How can a small protein hold on to a surface that mixes oily and charged groups? This site on CpxR, a two-component response regulator from Gammaproteobacteria, centres on a helix carrying a methionine among polar residues and arginines. A binder has to cover that surface while making up for the water it strips from the charges.

The target sequence: MRRSHWSEQQQSSDNGSPTLEVDALSLNPGRQEASFDGQTLELTGTEFTLLYLLAQHLGQVVSREHLSQEVLGKRLTPFDRAIDMHISNLRRKLPERKDGHPWFKTLRGRGYLMVSAS

The starting design, an 85-residue helical minibinder: SNEERLLKVTLKDFLEARKKLKEYKKNGDEDDLDDVIEIVVMFMSDKDHKKAAKIDDNKDFVKKMTKLNKKYYKLYLKVKAKKNQ

Backbone model:
């Protein structure tokens, strides 16, 4: 009997998450690697996941609640600063963009966005 | 290392963080606390960052930021004293 499990595995492989590119930043989820201008960035797994999620929603606000759930796997409480701490650390680790835009905007009461290259 | 991070900051950074912490305690303006986070992250160690990121109470978080600002200010002064010998 042919295994349907084998067919599902091939289908799942075809659905891999794409490499995303913003300015000189390249985010490869298959390797869990971020690079800027060809130089590998030393990000933690949490930092990579956060950066990738914001890049997926380039130019769109992602709520702190959504970020906490998807990146940290926990519900955001009103006084939880974990996402804000990780965003701040990402800003410190990312080189300046070649297009002169900031990487992130904080929208008070709404969340964070990665600034598009328009 | 502490020395490498502390070379990137100035006395003004510690004073600004202290000022923003006082203002936050007074009026609860979240922009002040965001500013404190940006400043203190510049000089905190990875170990301190991990501890701070787990805090889920505003009063405890403000207390931790105040403590870290004081800790690293003292270290900053020691680094500056060594360089001025």
């Amino acid at each position: 009997m042919r295994r349907s499990h084998w067919s599902e595995q091939q289908q799942s492989s075809d659905n891999g998450s794409p490499t995303l590119e913003v300015d000189a930043l390249s985010l490869n989820p298959g390797r869990q690697e971020a690079s800027f201008d060809g130089q590998t960035l030393e990000l933690t797994g949490t930092e990579f996941t956060l950066l990738y999620l914001l890049a997926q929603h380039l130019g769109q606000v992602v709520s702190r609640e959504h970020l906490s759930q998807e990146v940290l796997g926990k519900r955001l409480t009103p006084f939880d600063r974990a996402i804000d701490m990780h965003i701040s650390n990402l800003r410190r680790k990312l080189p300046e963009r070649k297009d002169g835009h900031p990487w992130f905007k904080t929208l008070r009461g709404r969340g964070y966005l990665m600034v598009s290259a328009s | 290392s502490n020395e490498e991070r502390l070379l990137k900051v100035t006395l003004k950074d510690f004073l600004e963080a202290r000022k923003k912490l006082k203002e936050y305690k007074k009026n609860g303006d979240e922009d002040d606390l965001d500013d404190v986070i940006e400043i203190v992250v510049m000089f905190m160690s990875d170990k301190d960052h991990k501890k701070a990121a787990k805090i889920d109470d505003n009063k405890d978080f403000v207390k931790k930021m105040t403590k870290l600002n004081k800790k690293y200010y003292k270290l900053y002064l020691k680094v500056k004293a060594k360089k001025n010998q």

Every structure here is computed, and every verdict on binding is inferred from those models, with nothing measured. Each round makes replacements in the baseline, the best binder so far.

## Round 1: E30W and L33Y

On binder helix 3, Glu30 pairs with target Arg81 and touches Arg108, while Leu33 rests against Arg81. If you tried E30W with L33Y, what outcome would you anticipate?

A predicted decline. The model no longer places the binder reliably. The lost charge pair or the added bulk could be responsible.

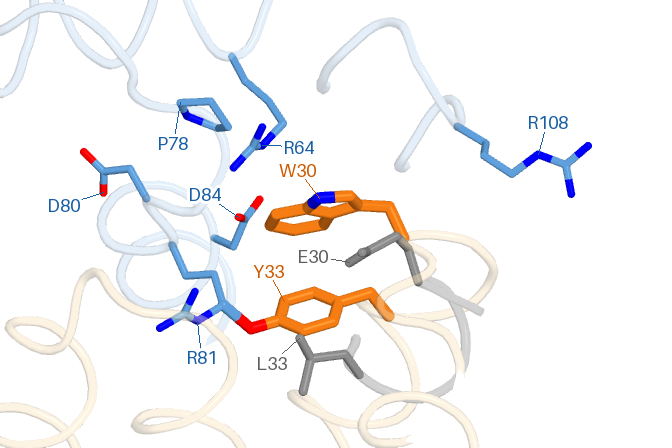
E30W and L33Y near target Arg81, Asp84 and Arg108, with old side chains gray, new ones orange and target residues blue. Only one of the repeated predictions is pictured each time, with dashes for its possible hydrogen bonds; the description keeps to bonds found in a majority of the models.

## Round 2: K25R and I37M

Binder Lys25, on helix 2, has no lasting target contact, and Ile37, on helix 3, lies against target Met85. Can you tell whether K25R with I37M improves or worsens binding?

It is predicted to worsen it. No dependable binding arrangement emerges, leaving no contacts to explain why.

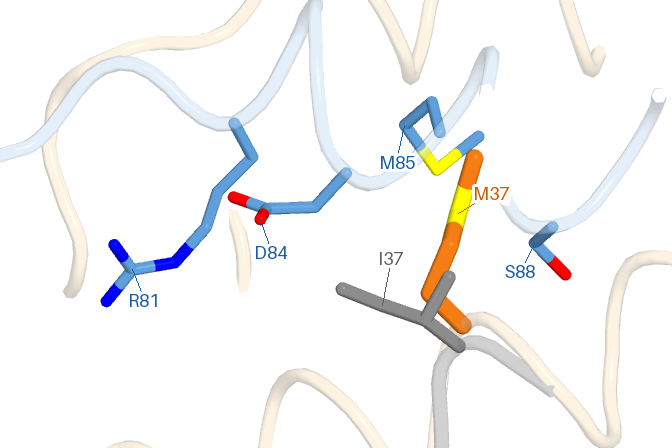
I37M laid onto the earlier design's pose, near target Arg81, Asp84, Met85 and Ser88.

## Round 3: I37M and D57G

Binder Ile37 touches target Met85, while the binder's loop residue Asp57 grazes target Phe79. Is I37M with D57G an upgrade over the baseline?

No, it is a predicted sideways move, and neither replacement is kept. Met37 spans target Arg81, Asp84 and Met85, and Gly57 stays marginal. A flexible nonpolar chain seems tolerable at position 37, which casts some suspicion on K25R in round 2.

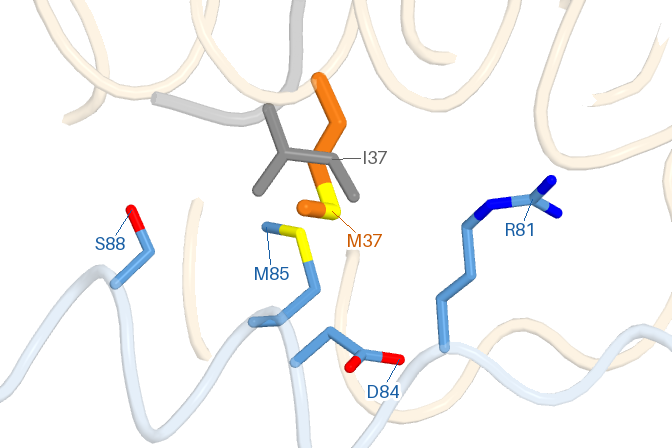
I37M beside target Arg81, Asp84, Met85 and Ser88.

## Round 4: E38S and I55P

Binder Glu38, on helix 3, hydrogen-bonds to target Ser88 and forms a salt bridge with Arg91. Binder Ile55, in a loop, skims target Phe79, Asp80 and Arg81. What would you expect from E38S with I55P?

Weaker predicted binding, with the binder's placement now uncertain. Serine cannot supply the salt bridge, and proline may strain the loop, but their effects cannot be separated.

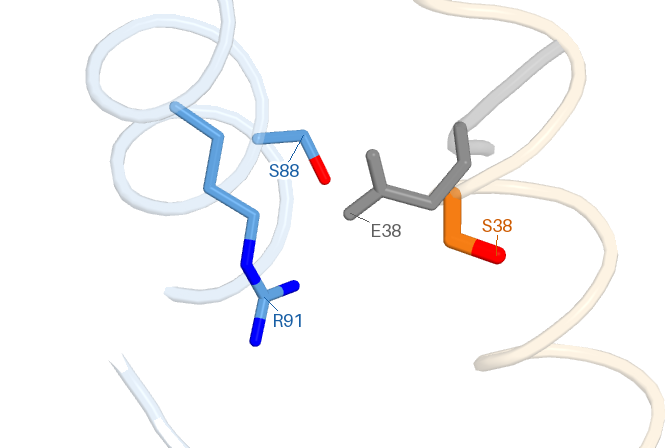
E38S beside target Ser88 and Arg91.

## Round 5: V41H and A53M

Binder Val41, on helix 3, nestles against target Met85, Ser88 and Asn89. Ala53, on binder helix 4, just reaches target Asp80, Ala82, Met85 and His86. Does V41H with A53M help or hurt?

It hurts in the prediction, which yields no trustworthy complex. Both side chains grow, so either might crowd the target helix.

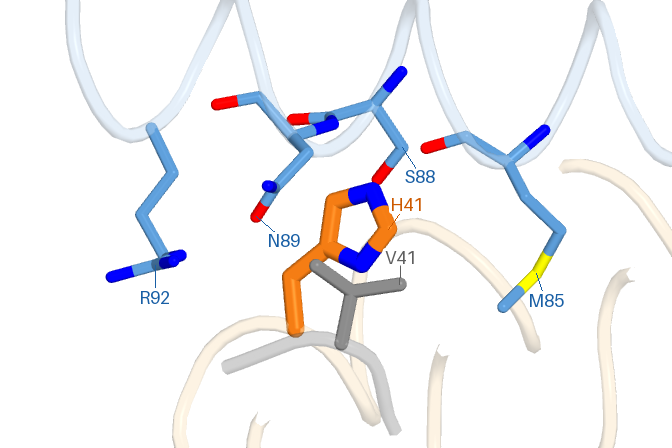
V41H overlaid on the earlier design's pose, near target Met85, Ser88, Asn89 and Arg92.

## Round 6: H49F

His49, on binder helix 4, hydrogen-bonds to the backbone of target Met85 and lies against Met85, His86 and Asn89. Is H49F an upgrade?

Yes, a large predicted upgrade, and it becomes the baseline. Phe49 gives up the hydrogen bond but keeps the same neighbours. Binder Ala52 now meets target Met85, and binder Met42 meets target Arg92. A nonpolar ring probably suits the methionine better and costs less to remove from water than histidine does.

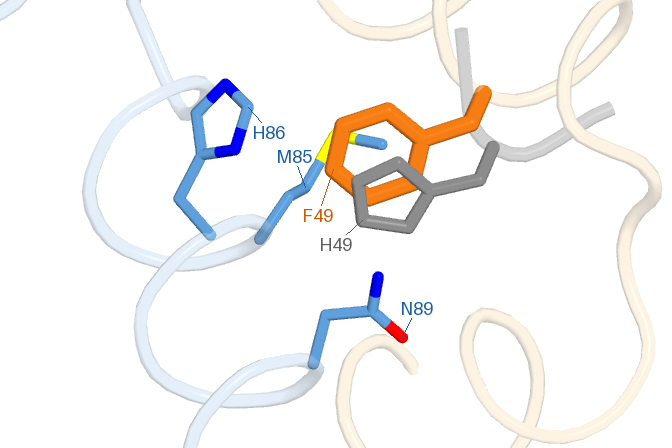
H49F beside target Met85, His86 and Asn89.

## Round 7: V41L

Binder Val41 contacts target Met85, Ser88 and Asn89. If you added a carbon with V41L, what would you anticipate?

A steep predicted decline. Leu41 retains only Ser88, binder Glu38 loses its hydrogen bond to that serine, and binder Ile37 and Met42 lose contact with target Asp84 and Arg92, respectively. The longer side chain may wedge the helices apart.

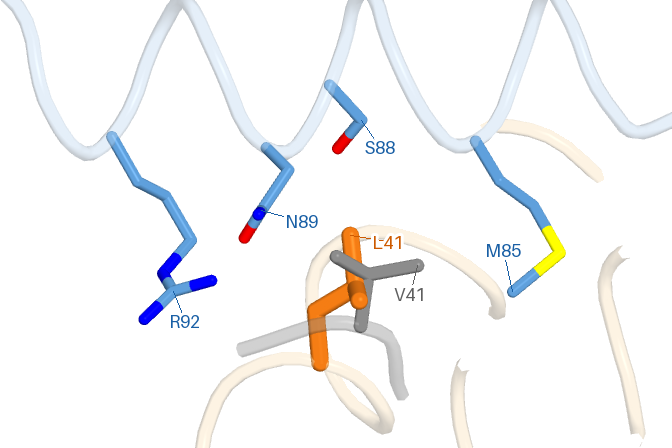
V41L beside target Met85, Ser88, Asn89 and Arg92.

## Round 8: V41S and A53K

Binder Val41 has those same partners, while Ala53 brushes target Lys74, Asp80, Ala82 and Met85. Does V41S with A53K improve or worsen binding?

It greatly worsens predicted binding, and the model cannot settle on a placement. Serine offers less nonpolar surface, and lysine may bring charge into a tight space. Either could be the cause.

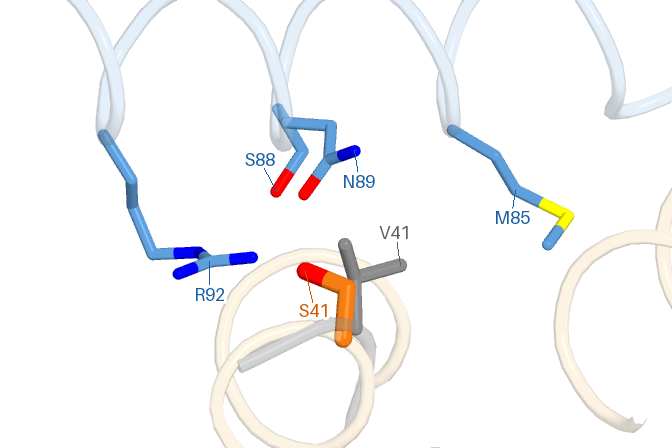
V41S laid onto the earlier design's pose, near target Met85, Ser88, Asn89 and Arg92.

## Round 9: R5K

Arg5, on binder helix 1, makes no consistent contact with the target. Is R5K a step up from the baseline?

No, it is computed to be a step sideways, so arginine stays. Lys5 also sits clear of the target and carries the same charge, which probably explains the indifference.

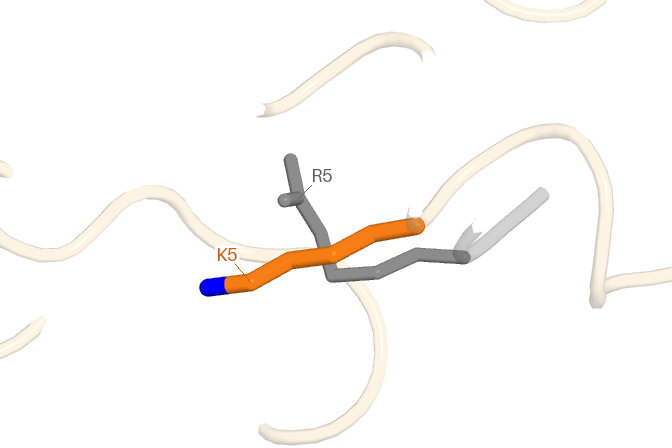
R5K, with no target residue close enough to draw.

## Round 10: D34L and A53V

Binder Asp34, on helix 3, forms a salt bridge with target Arg108, while binder Ala53 only grazes the patch around target Ala82 and Met85. What would you expect from D34L with A53V?

A predicted improvement, and both replacements join the baseline. Leu34 trades the salt bridge for contact with target Asp84, and Val53 settles against target Ala82, Met85 and His86. Binder Val41 and Met42 let go of target Met85 and Arg92, respectively, and binder Arg5 approaches the like-charged Arg92. Added nonpolar packing plausibly outweighs these costs, though this round cannot divide the credit.

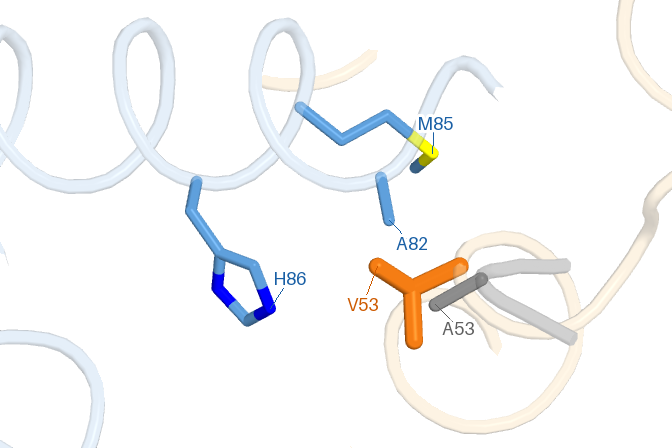
A53V beside target Ala82, Met85 and His86.

## Round 11: L33W

Binder Leu33 leans on target Arg81. Is L33W an upgrade?

No, it is a large predicted downgrade. Trp33 still touches Arg81, so the contacts do not explain the drop. Together with round 1, it suggests that large rings fit poorly here.

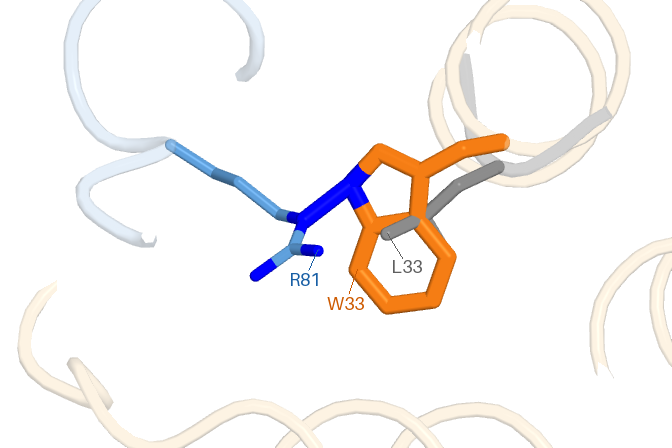
L33W beside target Arg81.

## Round 12: I37Y

Binder Ile37 now lies across target Arg81, Asp84 and Met85. What outcome would you anticipate for I37Y?

A sharp fall in predicted binding. Tyr37 keeps those partners, but binder Met44 and Ala52 come off target Met85, and binder Leu34 leaves target Asp84. New polar contacts with target Arg92 do not compensate. The rigid ring may displace neighbours in a way flexible methionine avoids.

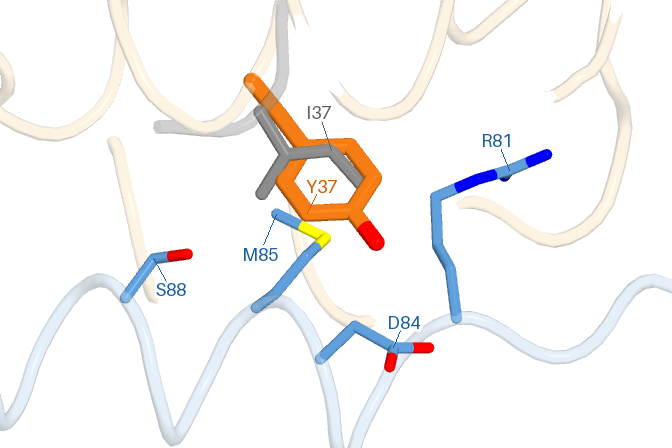
I37Y beside target Arg81, Asp84, Met85 and Ser88.

## Round 13: F61D

Phe61, on binder helix 5, covers target Arg81 and Met85. Can you tell whether F61D strengthens or weakens binding?

It is predicted to weaken it greatly. Asp61 forms a salt bridge with Arg81 but leaves Met85, and binder Asn58 loses its hydrogen bond to Arg81. Further salt bridges appear with target Arg92 and Arg108, yet they apparently cannot replace the ring's nonpolar cover.

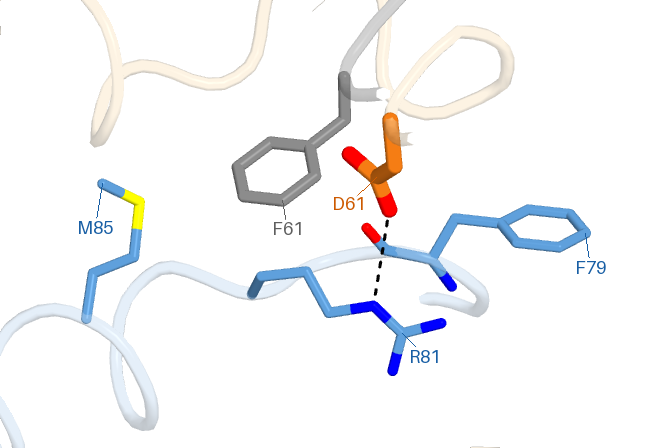
F61D beside target Phe79, Arg81 and Met85.

## Round 14: V53S

Binder Val53 sits against target Ala82, Met85 and His86. Does V53S beat the baseline?

No, it is a predicted downgrade. Ser53 keeps Ala82 and Met85 but loses His86. Valine's larger nonpolar surface probably fills this spot better, which supports a role for A53V in round 10 without proving it.

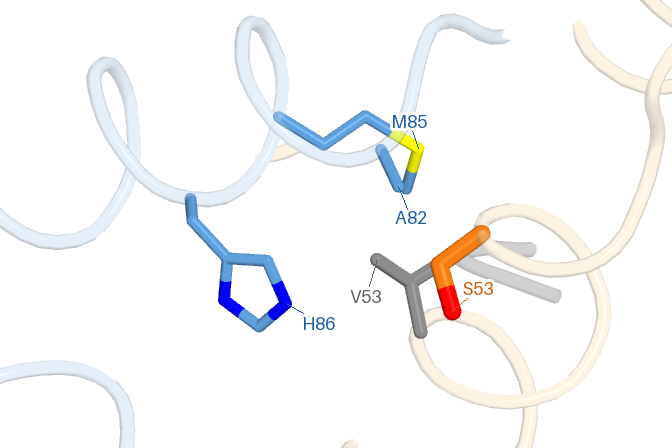
V53S beside target Ala82, Met85 and His86.

## Round 15: D31E

Asp31, on binder helix 3, touches target Arg108 and forms a salt bridge with it. If you tried D31E, what would you expect?

Essentially no predicted change, so aspartate stays. Glu31 makes the same contacts, presumably because the flexible arginine accommodates either length of acid.

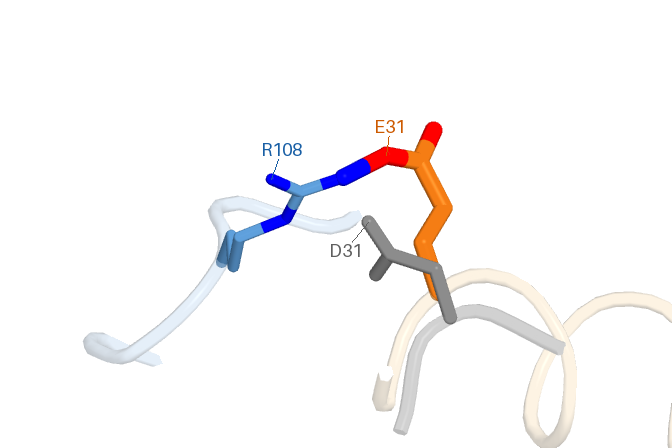
D31E beside target Arg108.

## Round 16: R5K and E23L

Binder Arg5 now lies near target Arg92, while Glu23, on binder helix 2, has no regular target partner. Does R5K with E23L improve or worsen binding?

It worsens it in the model. Lys5 keeps a positive charge near Arg92, and binder Val53 loses target His86. Round 9 points suspicion toward E23L, perhaps acting through the binder's fold, although the baseline has since changed.

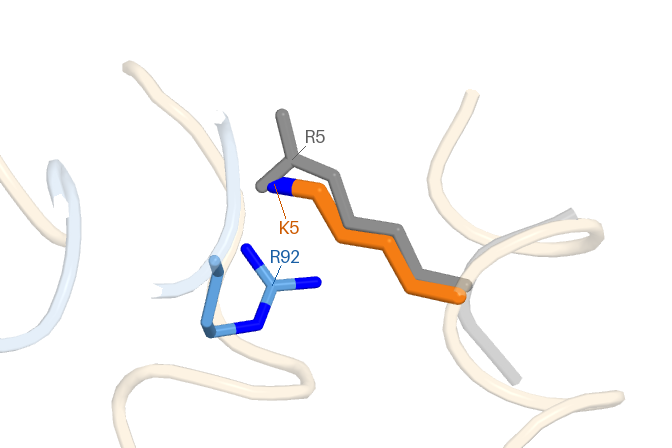
R5K near target Arg92.

## Round 17: E38D and N58E

Binder Glu38 engages target Ser88 and Arg91. Asn58, on binder helix 5, touches target Phe79 and hydrogen-bonds to Arg81. Is E38D with N58E an upgrade?

No, predicted binding is about level, and the baseline stands. Asp38 preserves the hydrogen bond and salt bridge. Glu58 keeps Phe79 but loses the bond to Arg81, a loss that new contacts elsewhere with target Phe79 and Arg64 may offset.

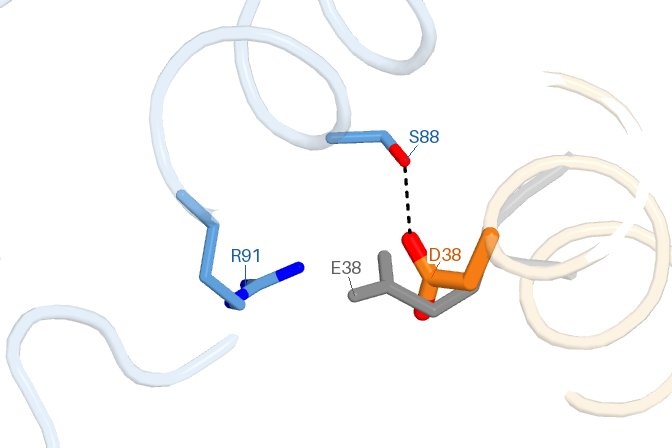
E38D beside target Ser88 and Arg91.

## Round 18: F61Q

Binder Phe61 rests on target Arg81 and Met85. What would you anticipate from the uncharged replacement F61Q?

A predicted decline. Gln61 hardly reaches either residue, and binder Ile37 loses target Asp84. As with aspartate, salt bridges gained elsewhere seem a poor exchange for the ring.

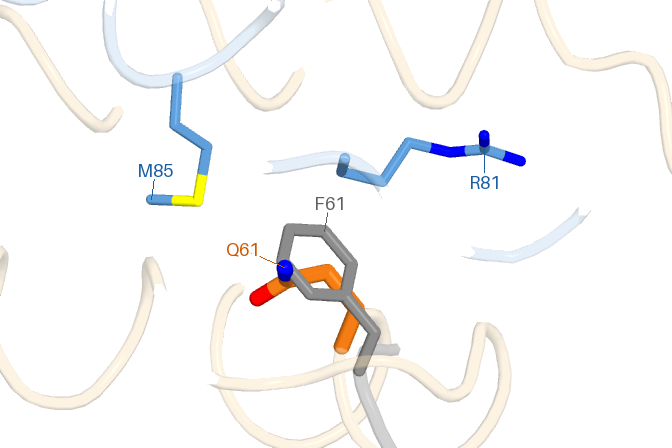
F61Q beside target Arg81 and Met85.

## Round 19: M42N and M44I

Binder Met42, on helix 3, brushes target Arg92, and Met44, in the following loop, contacts target Met85. Does M42N with M44I help or hurt?

It hurts predicted binding badly, leaving no reliable complex. Branched isoleucine may fail to reach Met85, or asparagine may unsettle the helix.

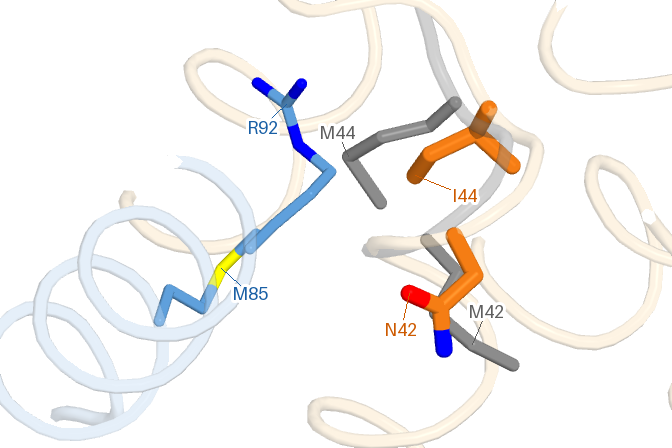
M42N and M44I overlaid on the earlier design's pose, near target Met85 and Arg92.

## What the target wants

The best design carries H49F, D34L and A53V. It is predicted to bind far better than the start, with a confidently modelled interface.

Its sequence: SNEERLLKVTLKDFLEARKKLKEYKKNGDEDDLLDVIEIVVMFMSDKDFKKAVKIDDNKDFVKKMTKLNKKYYKLYLKVKAKKNQ

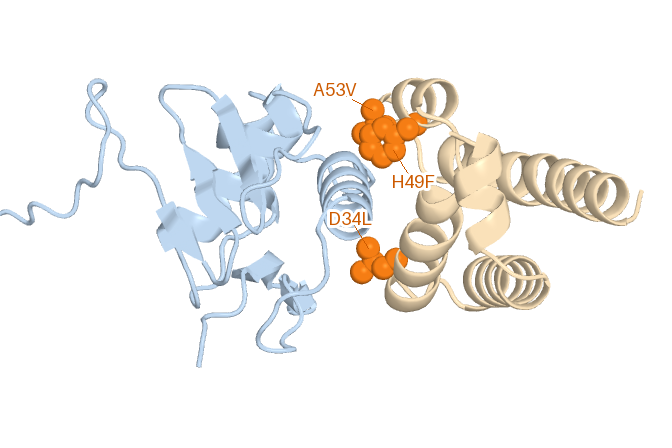
The final complex, with the target pale blue, the binder pale orange and side chains that differ from the start as orange spheres.

The predictions favor a nonpolar enclosure around target Met85, built from binder Ile37, Met44, Phe49, Ala52, Val53 and Phe61. The clearest preferences are for phenylalanine at positions 49 and 61 and for valine over serine at 53. Size matters too, with compact valine favored at binder position 41 and medium nonpolar chains at 33 and 37.

Around that centre, the favored models keep acids at binder positions 31 and 38, facing target Arg108 and Arg91, and either aspartate or glutamate appears to serve. The predictions argue against large rings at 33 or 37, a bigger side chain at 41, and trading the cover over target Met85 for extra salt bridges.